The binder covers one face of a β-sheet on its target, a lactococcin 972 family bacteriocin from Streptomycetaceae. On this surface, two tryptophans and a phenylalanine lie among mostly small side chains, with an arginine and an aspartate offering charged partners. The binder is an 89-residue minibinder that meets the surface with three strands and a loop.

Target sequence: MAAASLAGISVVGISGTAHAGTTGSVSISVPGCIGHLNLAPNWAYGHLDSYTTTCWLTVFDRNDQTGKVSSQTISYGPGGSGDTGQFYHDSVVHAVAMAISNGSQSNDTAWYH

Starting binder sequence: EFLKELEEYLKENYGLLSAQAEVIKDDKGYKIMILLVGKGESRPKLFVFPITEKDAEWLKKNLKGKNDKEVVKVLREFVEMKLEELANQ

Here is the predicted structure of the unmutated complex.
Amino acid sequence: MAAASLAGISVVGISGTAHAGTTGSVSISVPGCIGHLNLAPNWAYGHLDSYTTTCWLTVFDRNDQTGKVSSQTISYGPGGSGDTGQFYHDSVVHAVAMAISNGSQSNDTAWYH
Amino acid sequence: EFLKELEEYLKENYGLLSAQAEVIKDDKGYKIMILLVGKGESRPKLFVFPITEKDAEWLKKNLKGKNDKEVVKVLREFVEMKLEELANQ
Repeated sequence: MAAASLAGISVVGISGTAHAGTTGSVSISVPGCIGHLNLAPNWAYGHLDSYTTTCWLTVFDRNDQTGKVSSQTISYGPGGSGDTGQFYHDSVVHAVAMAISNGSQSNDTAWYH
Repeated sequence: EFLKELEEYLKENYGLLSAQAEVIKDDKGYKIMILLVGKGESRPKLFVFPITEKDAEWLKKNLKGKNDKEVVKVLREFVEMKLEELANQ
């Protein structure tokens, strides 16, 4: 049965649920742009809504054991929207945060485990 | 290269965990994107600022006749001016 084929990655990737992190959604804005940091127990992603201008959104991942920072930036012009990839987070090691910009103004969130 | 040297300078000068700089382009022209992550729980920063005609003229004037070491210094000064402008918002 193929039930375990993709489940091998999914089962291993979900093993971090024992250290479930903060859940919810955090929204921030600058003129013309809205960003949403969406938090599930062990992953997060950003969503950018651009309506009157070009906007940029970055999701940051900080590994508190190593100090390593990873990030992804997305951008959309007026009327565009979309999501970043998923980032791991948990209550212990990986924190996530988000920032947005419209090219002149910026805003950001706190870090969330 | 210049962006790597800029990133190192920003980390050292501001005591950061991470600094990243990138030149990006959209339909309005070139921009500089800067990502800063401080130590501890300080919030990360994303700055995107355009390279305006005024900026280009400042750069031409200040880069004329400069050797490689001097070019890096001028470009650091440029980025610091832009960051100060954004901090006053």

All structures and binding effects described here are computed predictions, and none is an experimental finding.

In the starting model, binder residues I24, K31, L46 and V48 gather around target W56, while binder L35, V37 and P44 rest on target F60. The binder loop from G40 to P44 reaches target R62 and the target stretch from D108 to W111. Each round applies a set of mutations to the best binder so far, called the reference, and compares the result with it.

## Round 1: M33L/L46R/L86R

M33L/L46R/L86R is predicted to strongly disfavor binding to the target. In the reference, L46 on the binder's third strand nestles among target W56, L57, A99, I100 and S101. Binder M33, on the second strand, rests on target T73, and L86, on the third helix, grazes target S104.

The variant cannot be placed reliably, so its contacts are unknown. A long, charged arginine plausibly fits poorly in the largely nonpolar site of L46, although the other mutations may contribute. The starting design remains the reference.

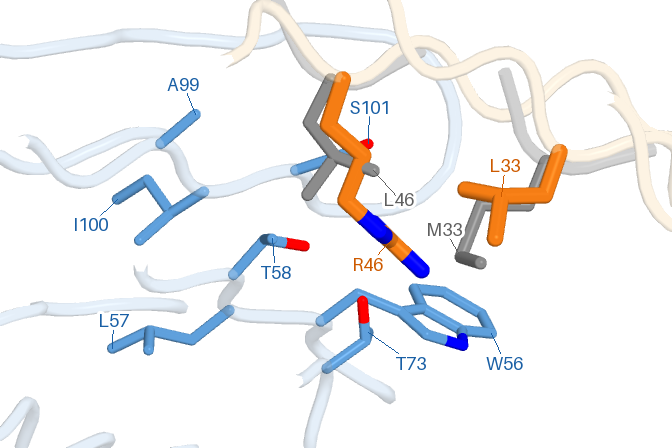
L46R and M33L are laid onto the reference pose, with old side chains in gray, new ones in orange and target residues, including W56, T73 and A99, in blue. These views use one predicted model apiece and draw its polar contacts as dashes; the text goes by what most predictions agree on, which may be fewer bonds.

## Round 2: L17K/S42K/K45D/Q89F

With L17K/S42K/K45D/Q89F, the binder is expected to bind far less avidly. Binder K45, on the third strand, originally forms a salt bridge with target D108, and L17, on the first, lies against target R62, G67 and V69. Binder S42 makes a backbone hydrogen bond to target W111, while the terminal Q89 brushes target S104 and Q105.

No dependable pose emerges. Charge repulsion is a reasonable guess, since the old pose would put an aspartate beside target D108 and a lysine beside target R62. The set is discarded.

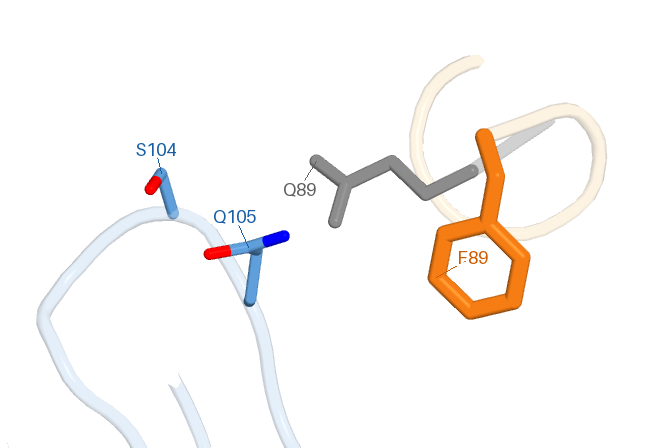
Q89F is overlaid on the reference pose beside target S104 and Q105.

## Round 3: R43Y/P44K

Introduced into the reference, R43Y/P44K produces a large loss in predicted binding. Binder R43 runs along target D108, T109 and A110 and hydrogen-bonds to the D108 backbone, whereas tyrosine only skims target W111. Lysine at 44 keeps the proline's contacts with target F60, A97 and W111, adding a salt bridge to D108 and a hydrogen bond to the T109 backbone.

Nearby, however, binder G40 and E41 lose their bonds to target R62, and K45 stops packing against target D108. Proline restricts the backbone, so replacing it may reshape the loop at a cost that the new bonds cannot repay. Neither mutation is kept.

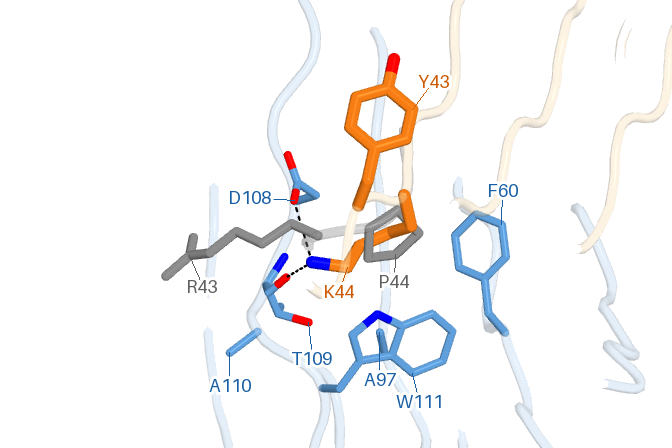
P44K and R43Y are shown with target F60, A97 and D108 through W111.

## Round 4: M33Y/R43F/P44M

Computationally, the binder carrying M33Y/R43F/P44M binds much less favorably than the reference. The mutations replace the side chain resting on target T73 and the two loop residues that cover target F60, A97 and D108 through W111. The new pose is too uncertain to read. Phenylalanine cannot supply arginine's side-chain hydrogen bonds, and methionine lacks proline's rigidity, so a disturbed loop is again plausible. The reference stands.

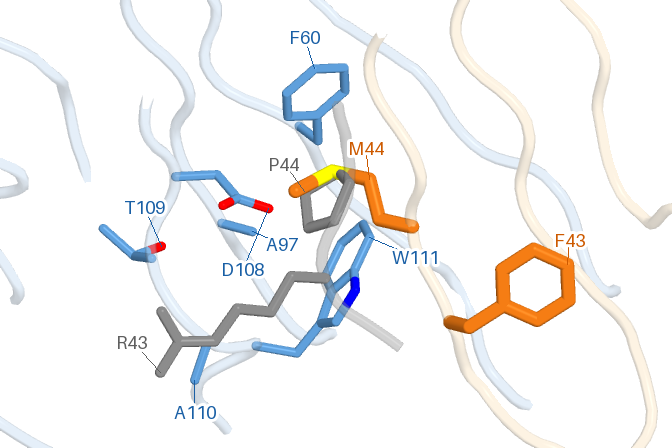
P44M and R43F appear with target residues including F60, D108 and W111.

## Round 5: I24Y/L46I

For I24Y/L46I, the predicted binding verdict is neutral. On the binder's first strand, I24 leans on target W56, while tyrosine makes only glancing contact with W56 and T73. Isoleucine at 46 retains target A99, I100 and S101, gives up W56 and L57, and gains a backbone hydrogen bond to S106. This site seems to accept another aliphatic residue of leucine's size, perhaps because the new bond offsets the lost packing. The pair is not carried forward.

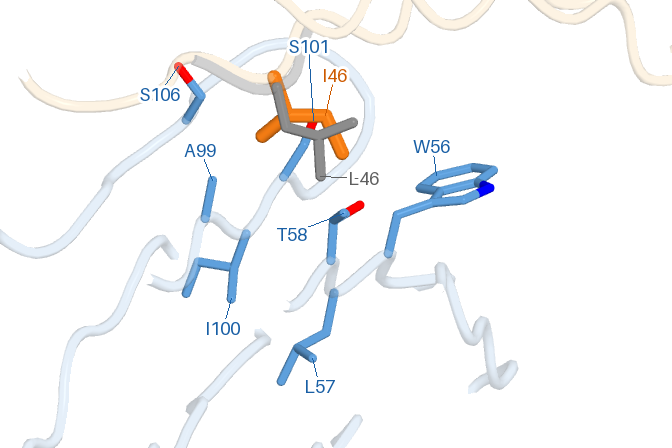
L46I is shown among target residues including W56, A99, I100, S101 and S106.

## Round 6: E1D/N13E/K31F

The E1D/N13E/K31F binder is predicted to bind more strongly than the reference. Binder positions 1 and 13, at the N-terminus and in the first helix, have no stable target contact before or after. Position 31, on the second strand, lies against target W56 as either lysine or phenylalanine.

An aromatic ring offers tryptophan a broad nonpolar partner, making K31F a likely contributor, though it is not tested alone. All three mutations enter the new reference.

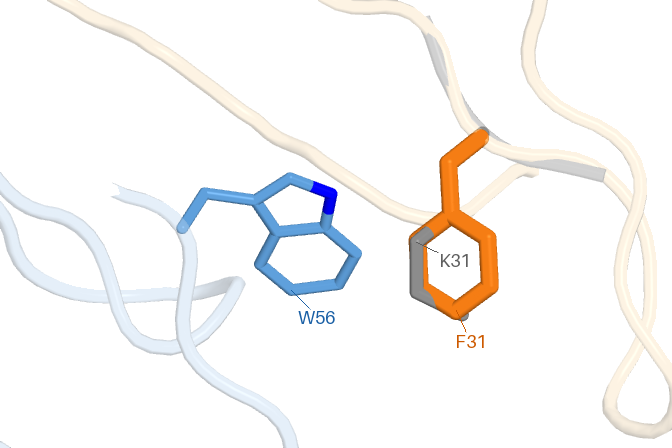
K31F is shown beside target W56.

## Round 7: R43H/L46V

Within the binding region, R43H/L46V heavily disfavors binding in the model. Histidine at 43 still lies along target D108 to A110 and forms hydrogen bonds there, but lacks the salt bridge to D108 that arginine makes in the current reference. The shorter valine at 46 loses target W56, L57 and S101, keeping A99 and I100 and adding a backbone hydrogen bond to S106.

The binder loop also loses its bonds to target R62 and W111. A loosened loop and an underfilled site could both contribute, and the pair is dropped.

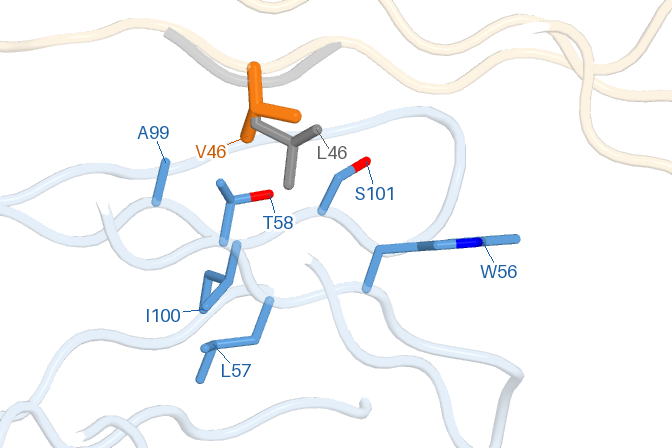
L46V appears with target W56 through T58 and A99 through S101.

## Round 8: L17M/F31M/R43M/F49Y

With L17M/F31M/R43M/F49Y, the modelled binder holds the target much less avidly. The methionines keep the packing partners of the residues they replace, and binder position 49 still only grazes target G103. However, M43 can form neither the salt bridge nor the hydrogen bond to target D108, and binder L86 no longer rests on target S104.

This suggests that covering the surface at position 43 is not enough without arginine's polar tip, although losing the ring at 31 may also matter. The reference is unchanged.

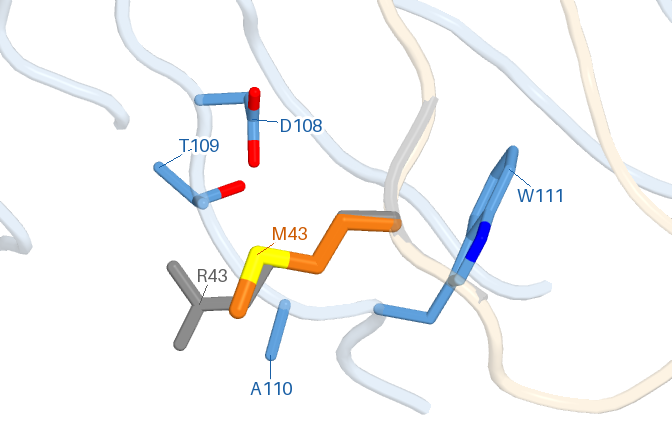
R43M is shown alongside target D108, T109, A110 and W111.

## Round 9: F31L/G40S/F47Y

Placed in the reference, F31L/G40S/F47Y produces essentially no net change in computed binding. Leucine at 31 stays against target W56, hinting that a nonpolar side chain can serve there without being aromatic. Serine at 40 loses glycine's backbone hydrogen bond to target R62, so that bond appears dispensable in this setting. Binder position 47 has only marginal contact with target S106 either way. None of these mutations is adopted.

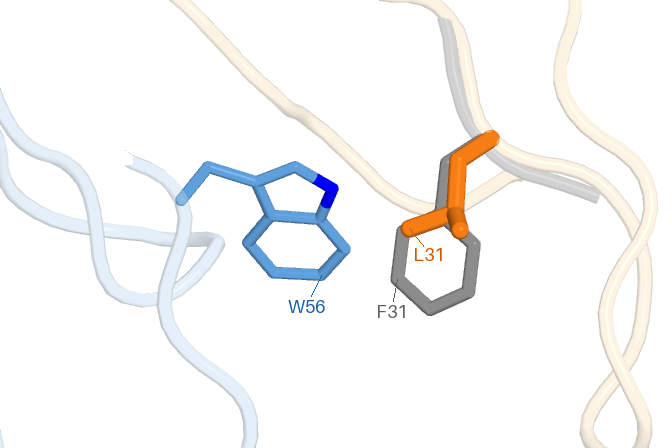
F31L is shown next to target W56.

## Round 10: L17M/M33Q

In the calculation, the binder carrying L17M/M33Q compares unfavorably with the reference. Binder position 17 keeps target R62, G67 and V69, and position 33 keeps target T73, but the salt bridge from binder R43 to target D108 disappears. The contacts at the mutated sites do not explain that loss or the outcome. Both mutations are left behind.

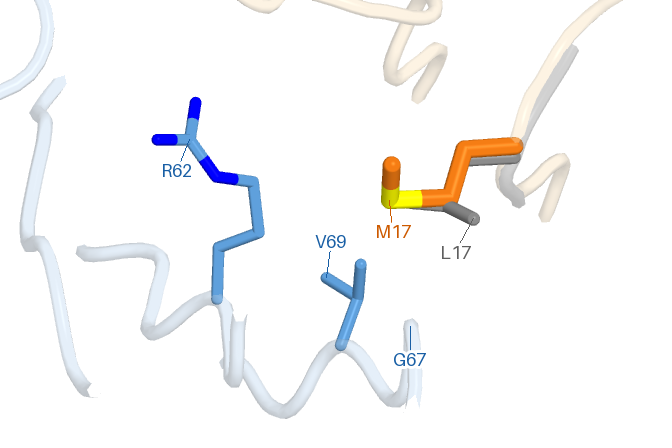
L17M appears with target R62, G67 and V69.

## Round 11: L16K/L17F

Looking at L16K/L17F, the computed verdict on binding is neutral. Binder position 16, in a loop, has no lasting target contact in either form. Phenylalanine at 17 gives up leucine's packing on target R62, G67 and V69, and binder S18, V37 and L86 lose packing on target V69, W111 and S104, respectively.

Meanwhile, binder F2 settles against target S104, Q105 and S106. One set of contacts may be compensating for another. The reference stays as it is.

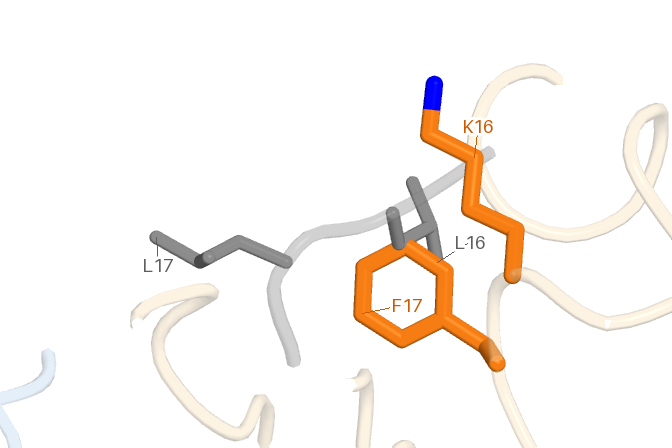
L17F and L16K are shown with the old binder laid onto the new pose and no target residue close enough to draw.

## Round 12: G40A/E41L/L46M/V48L

The G40A/E41L/L46M/V48L binder is expected to bind more weakly than the reference. The two loop mutations remove the backbone hydrogen bond and salt bridge to target R62. On the third strand, M46 loses target L57 but gains a backbone hydrogen bond to S106, while L48 keeps target W56 and G103 and loses S101.

Binder D26 now rests on target W56, but L17 slips off target G67 and V69, and S42 loses its bond to target W111. Weaker anchoring of the loop is a plausible cause. The set is not retained.

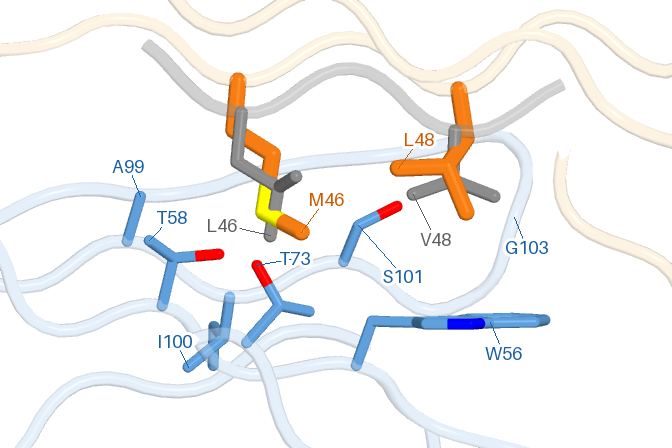
L46M and V48L are shown among target residues including W56, A99, S101 and G103.

## Round 13: F2P/S42E/V71I/M81R

F2P/S42E/V71I/M81R is predicted to favor binding to the target. Glutamate at 42 preserves the hydrogen bond to target W111, which uses the binder's backbone and so need not depend on serine. Binder positions 2, 71 and 81 lie in helices and make no persistent target contact before or after, while L86 eases off target S104.

These contacts do not account for the gain, which might arise within the binder's own fold. All four mutations pass into the new reference.

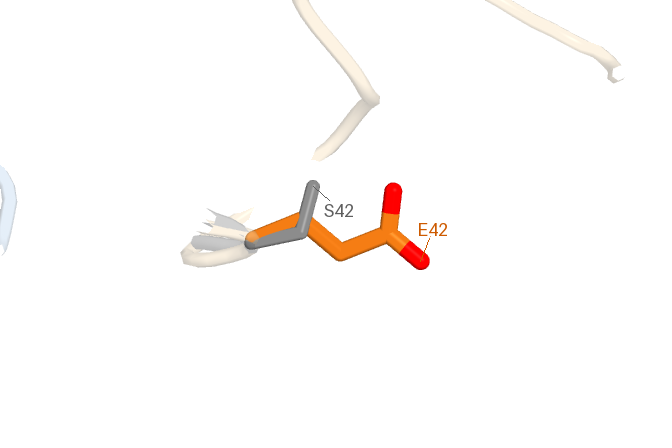
S42E is shown with no target residue near enough to be drawn.

## Round 14: L63F/L86A

With L63F/L86A, the prediction is that the binder binds more avidly. Binder position 63, in the second helix, does not engage the target as either residue. Alanine at 86 removes leucine's faint contact with target S104. Again the interface offers no clear explanation, and altered packing of the binder's helices is only a possibility. This variant becomes the reference.

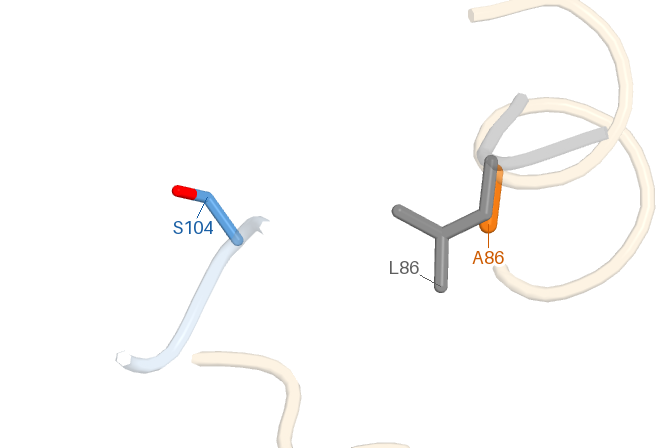
L86A is shown with target S104.

## Round 15: K45Y/Q89N

Introduced into the reference, K45Y/Q89N produces a steep loss in modelled binding. Binder K45 both lies against target D108 and pairs with its charge, whereas tyrosine merely brushes D108 and F60. Asparagine at 89 loses a slight contact with target S104. Binder L46 gains a backbone hydrogen bond to target S106, but E41 loses a hydrogen bond to target H113 and comes near the like-charged target D64.

As in round 2, the result is consistent with a need for positive charge at 45, though both rounds also change position 89. The pair is discarded.

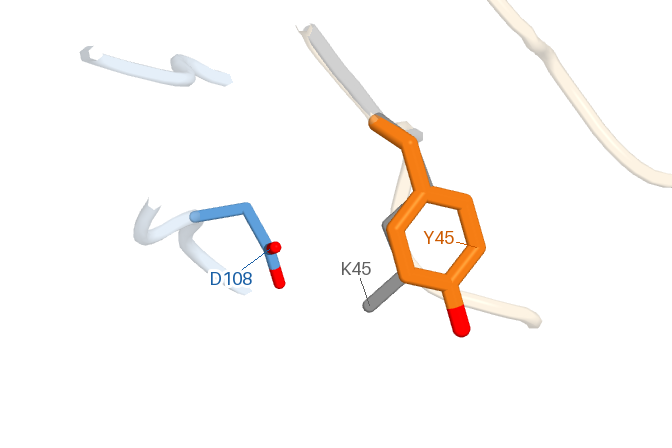
K45Y is shown beside target D108.

## Round 16: D26N/L46R

Computationally, the binder carrying D26N/L46R binds far less favorably than the reference. Binder D26, in a loop, only skims target W56, while L46 fills the site formed by target W56, L57 and A99 through S101. As in round 1, no trustworthy pose results. L46R is common to both rounds, which strengthens the inference that arginine suits this site poorly. The reference is retained.

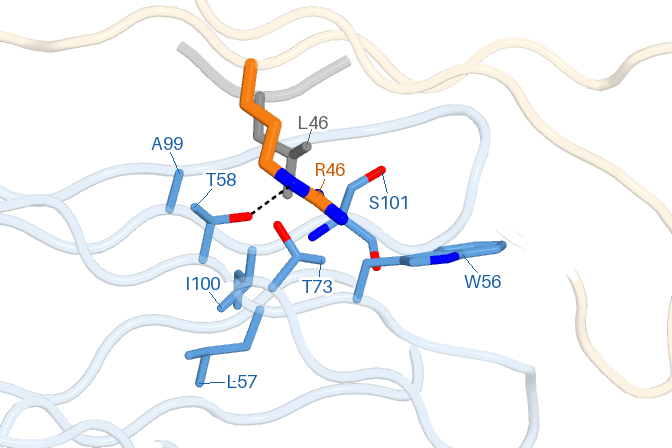
L46R is laid onto the reference pose among target residues including W56, L57, A99 and S101.

## The best design and what the target favors

The best design is the one from round 14, carrying E1D/F2P/N13E/K31F/S42E/L63F/V71I/M81R/L86A. It is predicted to bind far better than the starting design, and its interface is modelled with confidence.

Final binder sequence: DPLKELEEYLKEEYGLLSAQAEVIKDDKGYFIMILLVGKGEERPKLFVFPITEKDAEWLKKNFKGKNDKEIVKVLREFVERKLEEAANQ

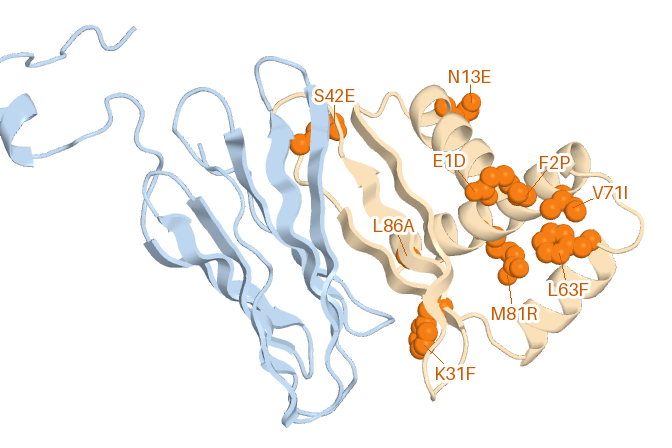
The whole final complex is shown with the target in pale blue, the binder in pale orange and the side chains that differ from the start as orange spheres.

The predictions favor nonpolar cover around target W56: phenylalanine or leucine at binder position 31, leucine or perhaps isoleucine at 46, and the original valine at 48. Binder L35 and V37 cover target F60, though neither is varied, and M33 rests on target T73.

In and beside the binder loop, they favor proline at 44 against target F60, A97 and W111, together with complementary charges: E41 facing target R62, and R43 and K45 facing target D108. Binder positions 17, 40 and 42 appear to allow some substitution, and mutations away from the interface feature in every predicted gain.

The predictions argue against arginine at 46 and against sets that remove the proline at 44 or the charges at 41, 43 and 45. Because the mutations always arrive in groups, each of these single-position preferences remains an inference.